Side-chain changes in a minibinder against an EthD domain-containing protein

The target is an EthD domain-containing protein from Actinomycetes.

Target sequence: MPRQVKLGLIKEPFVTKISIFLTRRADLTHAEFVDYWTQKHNALIASLPAGEVPVRRYVQLLPTNDEIPGVTNAVYDGVAEVWVDDVADAARWFTSDTYTTVVAEDEEKFLDRSQTRFLYTTESPVFG

Starting binder sequence: SSGLTPAEMVKELKKMLKALIKKARKAVQSGNVTEKDVKEVARMLKEILKLIKEVRASPGATKEQRFLVNYIESMAKFQFSALLIAKASQ

In silico complex, binder last:
């Protein structure tokens, strides 16, 4: 997974997008999960030194109530989408002292980690 | 078996998880995850899972203790997965 320095308009050759599918603790409502995740947990993440979390972009996806008849929806309370230059950077972060002692401990307050699912991807754009 | 209480087993599991995390962190942070590292963390994970099974079989385990072993299992497996990702990336 080589990384190349941008030269003018040259794009970097690889970006990994990680989709992290989240399920709330059984003792929370969905609304309580969303409130904690988007307020308290975000504040904790924002308090970390700049650059400590090795992501280019982080987006929280909040499920809507939309359905298409006959199509089965996935059942999650949220999806964290992160873009990293190298999946190895994510591995270093997830094994770091800060993640395992501060961030993961906060995640226990609202996540059922036993139901968390990870999907590692690269993008293959079609439109837009 | 030994007659450890669920509380004693959960206390031991917390120590075992900390050791696994520390080993995985050291290996990943080194930038050179070896087959020996993978085998050692895999062994640590197996020992954790074995003791978790014993807690789950204990009728006296509390709801909080059962939640804690679920957390420990998930975190231990996640740390092992991160180790494998790091090895595959080098």
């Amino acid at each position: 997974m080589p990384r190349q320095v941008k030269l003018g308009l040259i794009k970097e050759p690889f970006v990994t997008k990680i989709s992290i599918f989240l399920t709330r603790r059984a003792d929370l409502t969905h609304a309580e999960f969303v409130d904690y995740w988007t307020q308290k947990h975000n504040a904790l993440i924002a308090s970390l030194p700049a650059g400590e979390v090795p992501v280019r972009r982080y987006v929280q996806l909040l499920p809507t109530n939309d359905e298409i008849p006959g199509v089965t929806n996935a059942v999650y309370d949220g999806v964290a989408e992160v873009w990293v230059d190298d999946v190895a950077d994510a591995a270093r972060w997830f094994t770091s002292d800060t993640y395992t002692t501060v961030v993961a401990e906060d995640e226990e307050k609202f996540l059922d980690r036993s139901q968390t699912r990870f999907l590692y991807t690269t993008e293959s754009p079609v439109f837009g | 078996s030994s007659g450890l209480t669920p509380a004693e087993m959960v206390k031991e599991l917390k120590k075992m998880l900390k050791a696994l995390i520390k080993k995985a962190r050291k290996a990943v942070q080194s930038g050179n995850v070896t087959e020996k590292d993978v085998k050692e963390v895999a062994r640590m994970l197996k020992e954790i899972l074995k003791l978790i099974k014993e807690v789950r079989a204990s009728p006296g385990a509390t709801k909080e203790q059962r939640f804690l072993v679920n957390y420990i299992e998930s975190m231990a497996k996640f740390q092992f997965s991160a180790l494998l990702i790091a090895k595959a990336s080098q």

All structures and binding outcomes described here are computational predictions, and none has been measured.

(1) The first mutant changes binder Gln79 to Asn and Ile85 to Tyr, both in helix 3, and is predicted to destabilize the complex greatly. In the parent, the best design so far, Gln79 hydrogen-bonds to the backbone of target Phe94, and Ile85 lies against target Val87 and Tyr120. The mutant cannot be placed reliably. Asparagine may be too short or tyrosine too bulky, but their effects cannot be separated.

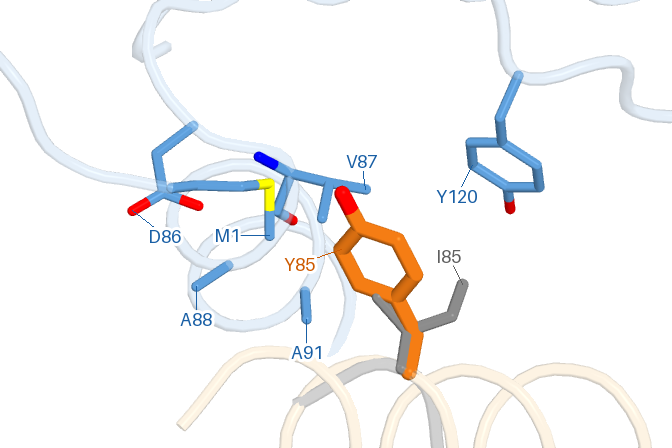
Ile85 to Tyr on the parent's pose near target Val87, Ala91 and Tyr120, with the old side chain gray, the new one orange and target residues blue. Each close-up shows one of several predicted models, with close polar atoms joined by dashes; the text follows the consensus of the predictions, so the two can differ.

(2) Changing binder Tyr71 to Val, in helix 3, makes the design much less likely to bind, by the model. The tyrosine rests against target Glu108 and Arg113 and hydrogen-bonds to the glutamate. No dependable arrangement emerges with valine, which probably lacks the reach and polarity to engage these long, charged side chains.

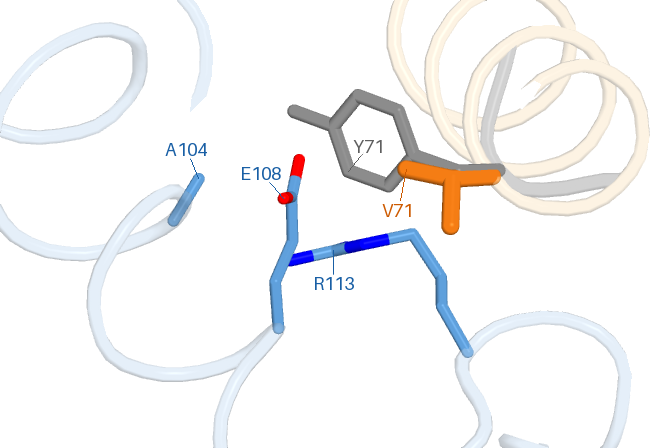
Tyr71 to Val on the parent's pose, with target Ala104, Glu108 and Arg113.

(3) Binder Val28 to Pro, in helix 1, is far inferior by the score. Valine fits against target Arg92 and Thr95, whereas the mutant's position on the target is uncertain. Proline has no backbone amide hydrogen and may distort the helix that also presents binder Arg25 and Gln29.

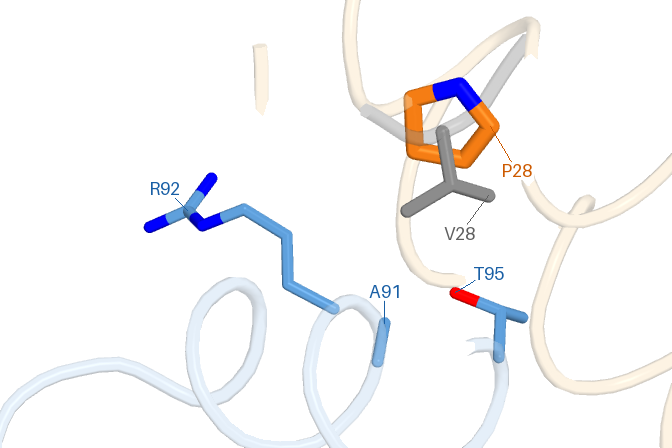
Val28 to Pro on the parent's pose, beside target Ala91, Arg92 and Thr95.

(4) Together, Phe78 to Leu and Ile85 to Val in binder helix 3 are predicted to impair binding severely. Phe78 meets an aromatic cluster of target Phe94, Tyr99 and Phe118, while Ile85 covers target Val87 and Tyr120. Both changes trim hydrophobic side chains and could loosen the packing, though without a trustworthy structure or a single-change mutant neither can be blamed alone.

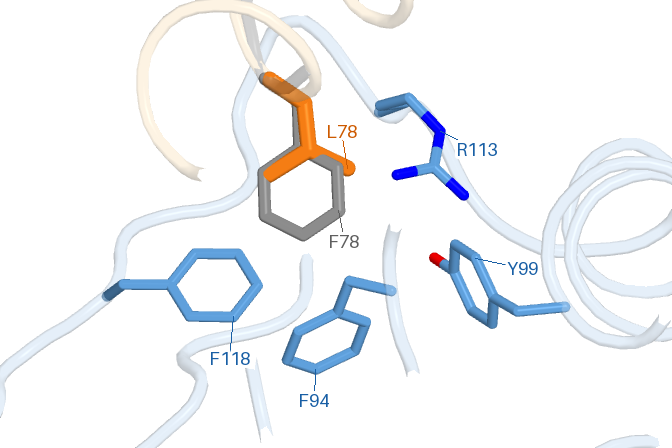
Phe78 to Leu on the parent's pose, among target Phe94, Tyr99 and Phe118.

(5) With Ser74 to Arg and Ile85 to Gln in helix 3, the binder is far inferior to the parent by the score. Ser74 sits against target Arg113 and hydrogen-bonds to the backbone of target Ser114. The mutant's contacts are unresolved. An arginine here might crowd and repel target Arg113, and glutamine at 85 would bring a polar amide to a hydrophobic patch; either could be responsible.

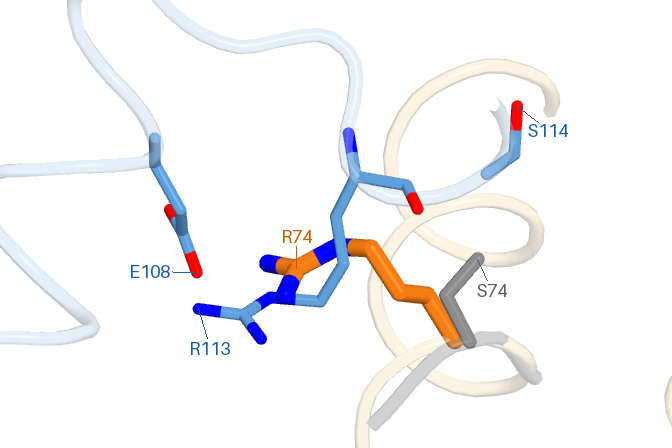
Ser74 to Arg on the parent's pose, with target Glu108, Arg113 and Ser114.

(6) The pairing of Phe78 to Leu with Ser81 to Gln in binder helix 3 is predicted to stabilize the complex and becomes the parent. Leucine keeps the contacts with target Phe94, Tyr99 and Phe118, so this cluster does not require an aromatic partner. Neither residue at 81 touches the target consistently, although glutamine generally favors a helix more than serine does. Elsewhere, binder Arg25 gains a hydrogen bond to target Thr100. Neither change can take sole credit, but the tolerance of Leu78 casts suspicion on Val85 in mutant 4.

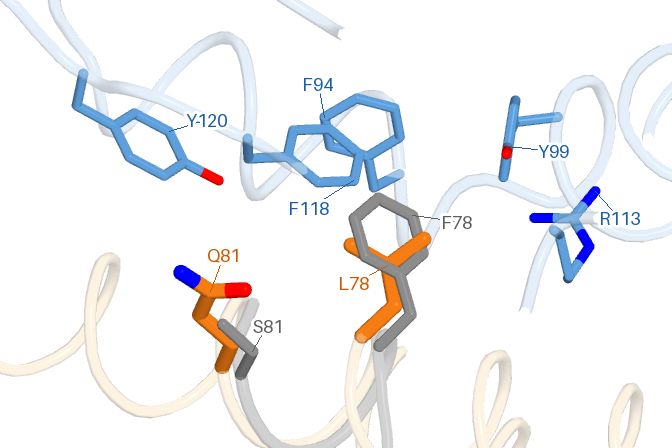
Phe78 to Leu and Ser81 to Gln, with target Phe94, Tyr99, Phe118 and Tyr120.

(7) A mutant carrying Phe67 to Ile and Ser89 to Met in binder helix 3 is much less likely to bind, by the model. Phe67 leans on Arg25 in a target loop, while Ser89 only grazes target Asp86, Val87 and Ala88. No credible placement is found for the mutant. Losing a flat ring against the arginine may be costly, or methionine may not fit.

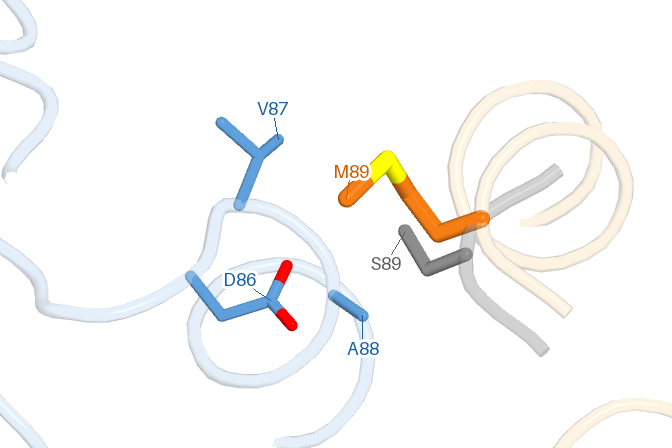
Ser89 to Met near target Asp86, Val87 and Ala88.

(8) When binder Tyr71 changes to Asp and Gln81 to Val, the complex is predicted to be strongly destabilized. In this parent Tyr71 contacts target Glu108 and Arg113, and Gln81 has no regular partner on the target. The mutant's binding geometry is uncertain. Aspartate removes the ring and could repel Glu108, while valine may weaken the helix.

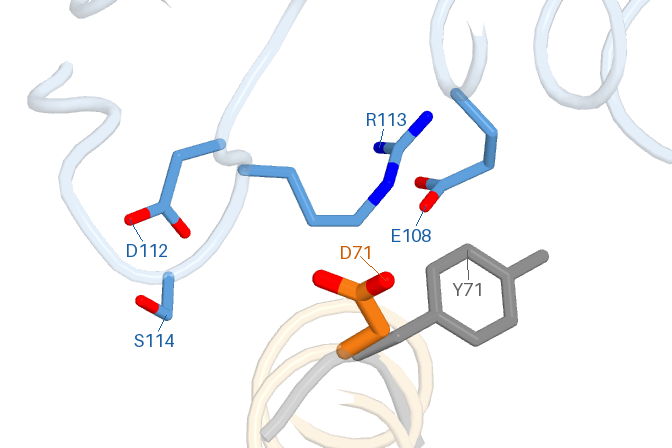
Tyr71 to Asp on the parent's pose, near target Glu108, Asp112 and Arg113.

(9) Arg25 to Leu, in binder helix 1, is predicted to impair binding greatly. The arginine forms a salt bridge with target Asp97 and hydrogen-bonds to target Thr100 and the backbone of Thr95. A leucine side chain can make none of these polar links, which plausibly explains why the model finds no convincing way to seat the mutant.

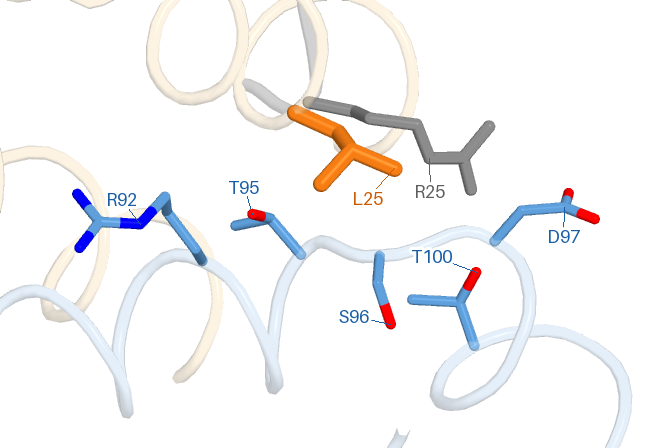
Binder Arg25 to Leu on the parent's pose, with target Thr95, Ser96, Asp97 and Thr100.

(10) Binder Asn70 to His, in helix 3, gives a mutant that is far inferior by the score. Asparagine lies against target Ser114. Histidine keeps that contact and adds hydrogen bonds to target Asp112 and Ser114, so the contacts do not explain the decline. Extra hydrogen bonds in a modelled structure need not mean a better design.

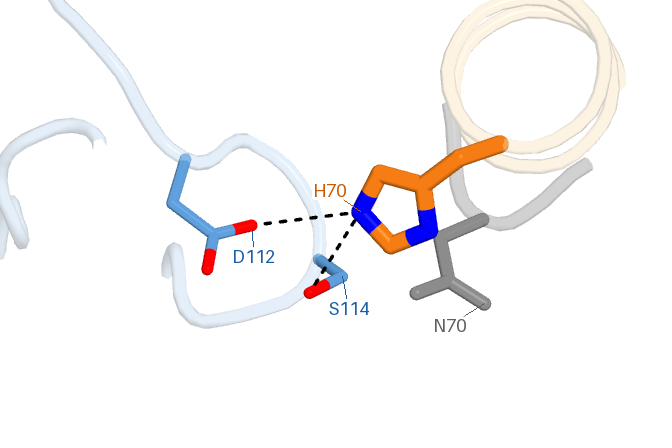
Asn70 to His beside target Asp112 and Ser114.

(11) Changing Met75 to Leu in binder helix 3 leaves predicted binding about the same, and the parent keeps methionine. Met75 only brushes target Tyr99, Ala104 and Arg113. Leucine settles against Ala104, and binder Phe67 picks up a contact with target Glu108. This lightly engaged position seems to accept either hydrophobic side chain.

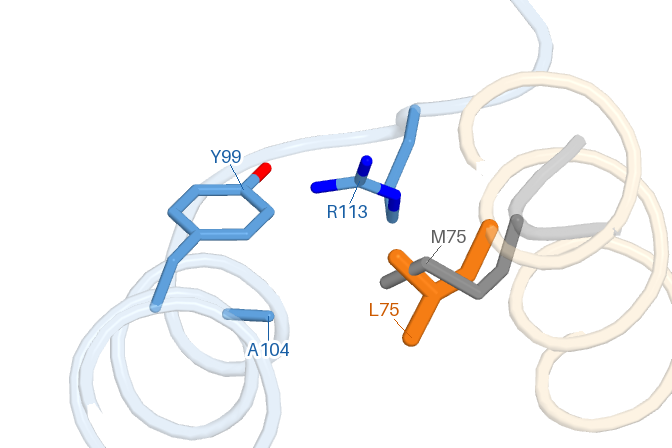
Met75 to Leu among target Tyr99, Ala104 and Arg113.

(12) With binder Arg25 to Ser, the design is much less likely to bind, by the model. Serine still touches target Thr95 but loses the salt bridge to Asp97 and the hydrogen bonds to Thr100 and the Thr95 backbone. Since leucine also fares badly, the site appears to need arginine's combination of length, charge and hydrogen-bond donors.

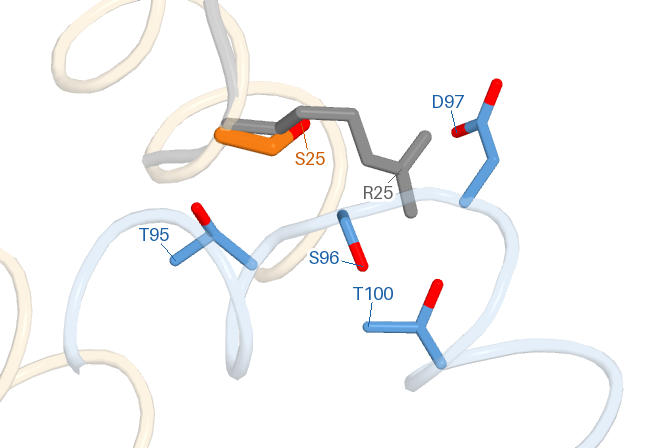
Binder Arg25 to Ser, with target Thr95, Ser96, Asp97 and Thr100.

(13) The binder changes Gln29 to Gly in helix 1 and Ile85 to Met in helix 3 are together predicted to destabilize the complex. Glycine gives up hydrogen bonds to target Thr95 and the backbone of Arg92. Methionine retains target Val87 and Tyr120 but loses Ala91. Binder Arg25 also loses its bond to target Thr100, and binder Val28 its contact with Thr95. Helix 1 seems to sit more loosely, though either change may contribute.

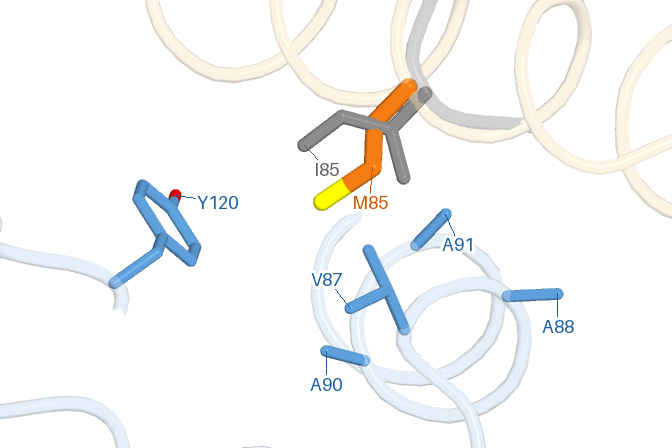
Ile85 to Met near target Val87, Ala88, Ala91 and Tyr120.

(14) Ile21 to Trp, in binder helix 1, is inferior by the score. Isoleucine simply rests on target Thr100. Tryptophan spreads over target Thr95, Asp97 and Thr100, hydrogen-bonding to Thr100 and the Thr95 backbone, while binder Arg25 loses its own bond to Thr100. The large ring may be competing for a surface that the arginine serves better.

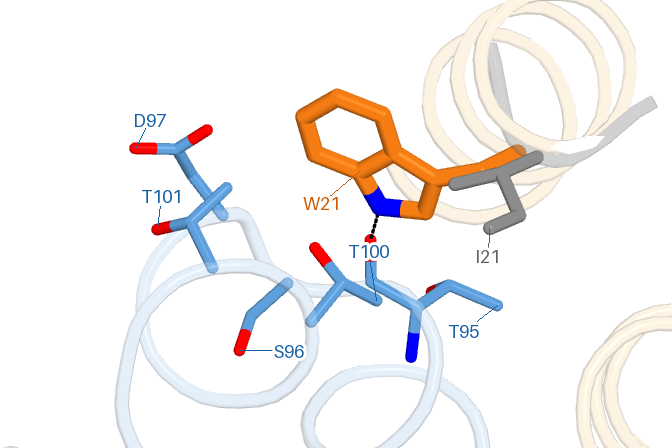
Ile21 to Trp beside target Thr95, Asp97 and Thr100.

(15) Changing binder Tyr71 to His is predicted to improve binding, and this mutant becomes the parent. Histidine preserves the packing against target Glu108 and Arg113 and adds a hydrogen bond to Arg113. Set beside the valine mutant and the double mutant containing aspartate, this suggests that a polar ring suits the charged pair, with the more compact ring fitting better.

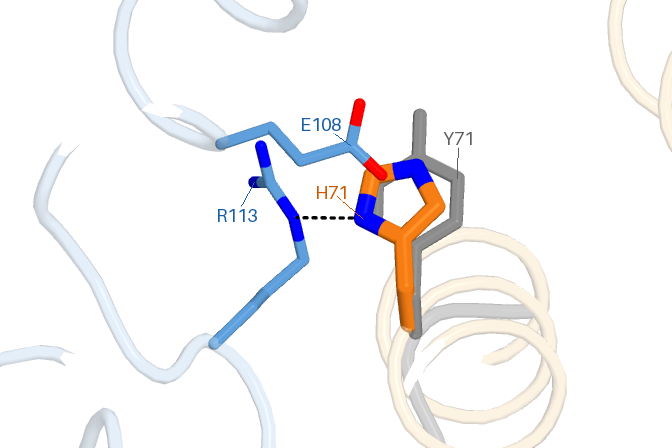
Tyr71 to His with target Glu108 and Arg113.

(16) For binder Ile21 to Asp, the model predicts a large destabilization of the complex. Isoleucine offers target Thr100 a nonpolar surface, and the mutant has no well-defined position on the target. Aspartate might repel nearby target Asp97 or divert binder Arg25. Given the tryptophan result, a moderately sized hydrophobic residue seems the best fit.

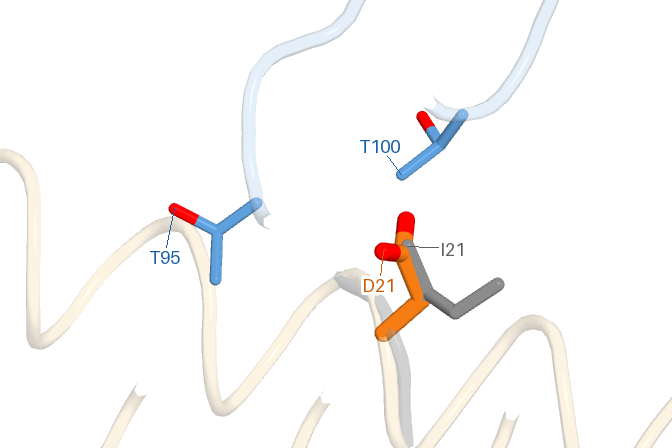
Ile21 to Asp on the parent's pose, near target Thr95 and Thr100.

(17) Ser89 to Ala, at the end of binder helix 3, is about level with the parent by the score and is not kept. Serine skims target Asp86, Val87 and Ala88, and alanine makes equally faint contact with target Pro2 and Ala88. A distant salt bridge appears between binder Glu64 and target Arg25 without evident benefit. Position 89 seems peripheral.

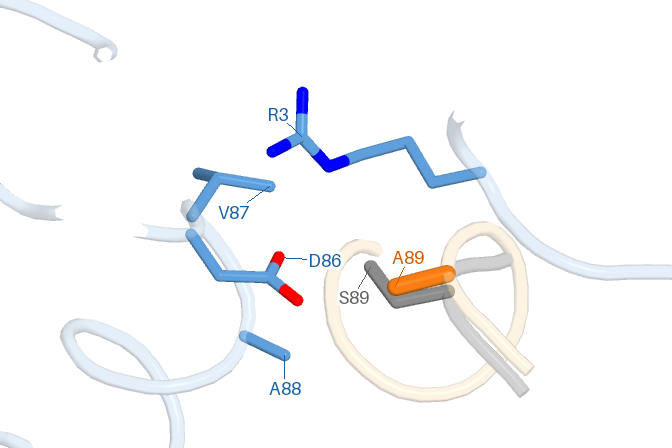
Ser89 to Ala near target Arg3, Asp86, Val87 and Ala88.

(18) The mutant with binder Ser74 to Gly is more likely to bind, by the model, and takes over as parent. Glycine loses serine's hydrogen bond to the backbone of target Ser114 and only lightly meets Arg113 and Ser114, so the local contacts do not account for the gain. Binder Glu64 forms a salt bridge with target Arg25, though it also approaches the like charges of target Asp27 and Glu108. That bridge brings no clear gain in mutant 17. Perhaps removing the side chain lets helix 3 settle more comfortably.

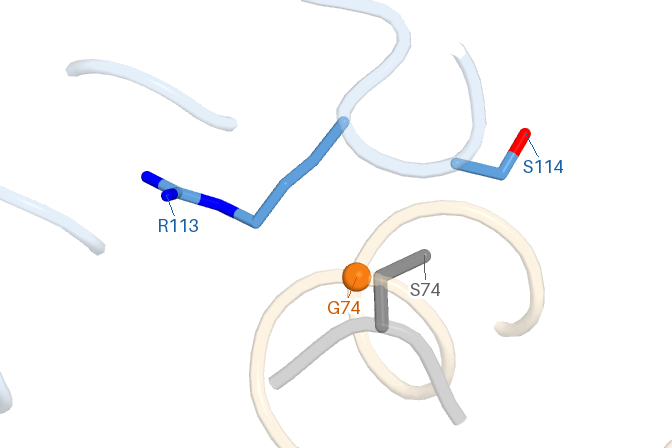
Ser74 to Gly beside target Arg113 and Ser114.

(19) Ala86 to Leu, in binder helix 3, leaves predicted binding essentially unchanged, and the parent stands. Alanine scarcely reaches target Ala91, whereas leucine lies against target Ala88, Ala91 and Arg92. Losses in helix 1 may offset this packing: binder Gln29 gives up its hydrogen bond to the target Arg92 backbone, and binder Arg25 and Val28 no longer pack against target Thr95 and Ala91, respectively.

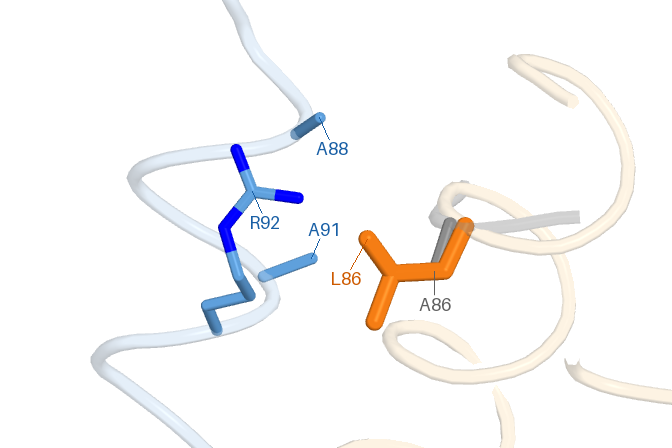
Ala86 to Leu among target Ala88, Ala91 and Arg92.

The best design overall is mutant 18, which carries Tyr71 to His, Ser74 to Gly, Phe78 to Leu and Ser81 to Gln. It is far superior to the start by the score, and its interface is predicted with confidence.

Final binder sequence: SSGLTPAEMVKELKKMLKALIKKARKAVQSGNVTEKDVKEVARMLKEILKLIKEVRASPGATKEQRFLVNHIEGMAKLQFQALLIAKASQ

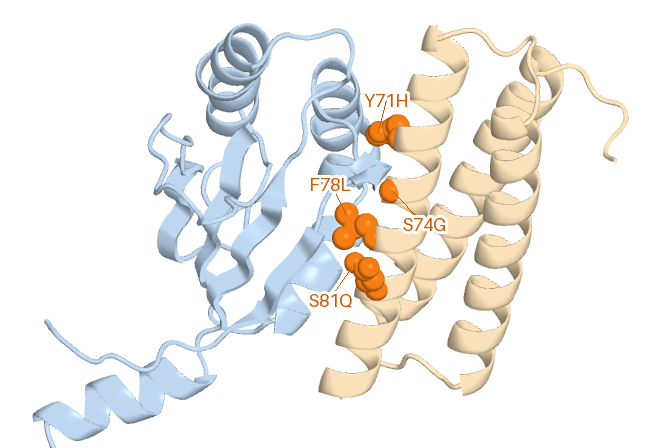
The whole final complex, with the target pale blue, the binder pale orange and the side chains that differ from the start as orange spheres.

The predictions favor a binder that meets this target with polar anchors on helix 1 and a largely hydrophobic face on helix 3. The clearest anchor is binder Arg25, whose long, positive side chain reaches target Asp97, Thr100 and the Thr95 backbone. Binder Gln29 and Gln79 add hydrogen bonds to the target backbone at Arg92 and Phe94, although neither is changed in isolation. Modest hydrophobic residues, Ile21 and Val28, complete the helix 1 surface.

Along helix 3, the favored design places Leu78 against target Phe94, Tyr99 and Phe118, Ile85 against target Val87, Ala91 and Tyr120, and Phe67 against the target loop at Arg25. Near target Glu108, Arg113 and Ser114, the predictions prefer compact binder residues: asparagine at 70, histidine at 71 and glycine at 74. In the final complex His71 lies against target Ala104 and Glu108 without its earlier bond to Arg113, so that bond may be dispensable. Leucine at binder position 75 or 86, or alanine at 89, is tolerated without clear gain.

The binder changes to avoid, by these predictions, are loss of Arg25, proline at 28, a bulky or acidic residue at 21, histidine at 70 and loss of the ring at 71. Every mutant that replaces Ile85 also fares worse, though always alongside a second change. Larger side chains that add contacts bring no predicted benefit here when they disturb the existing hydrogen bonds of helix 1.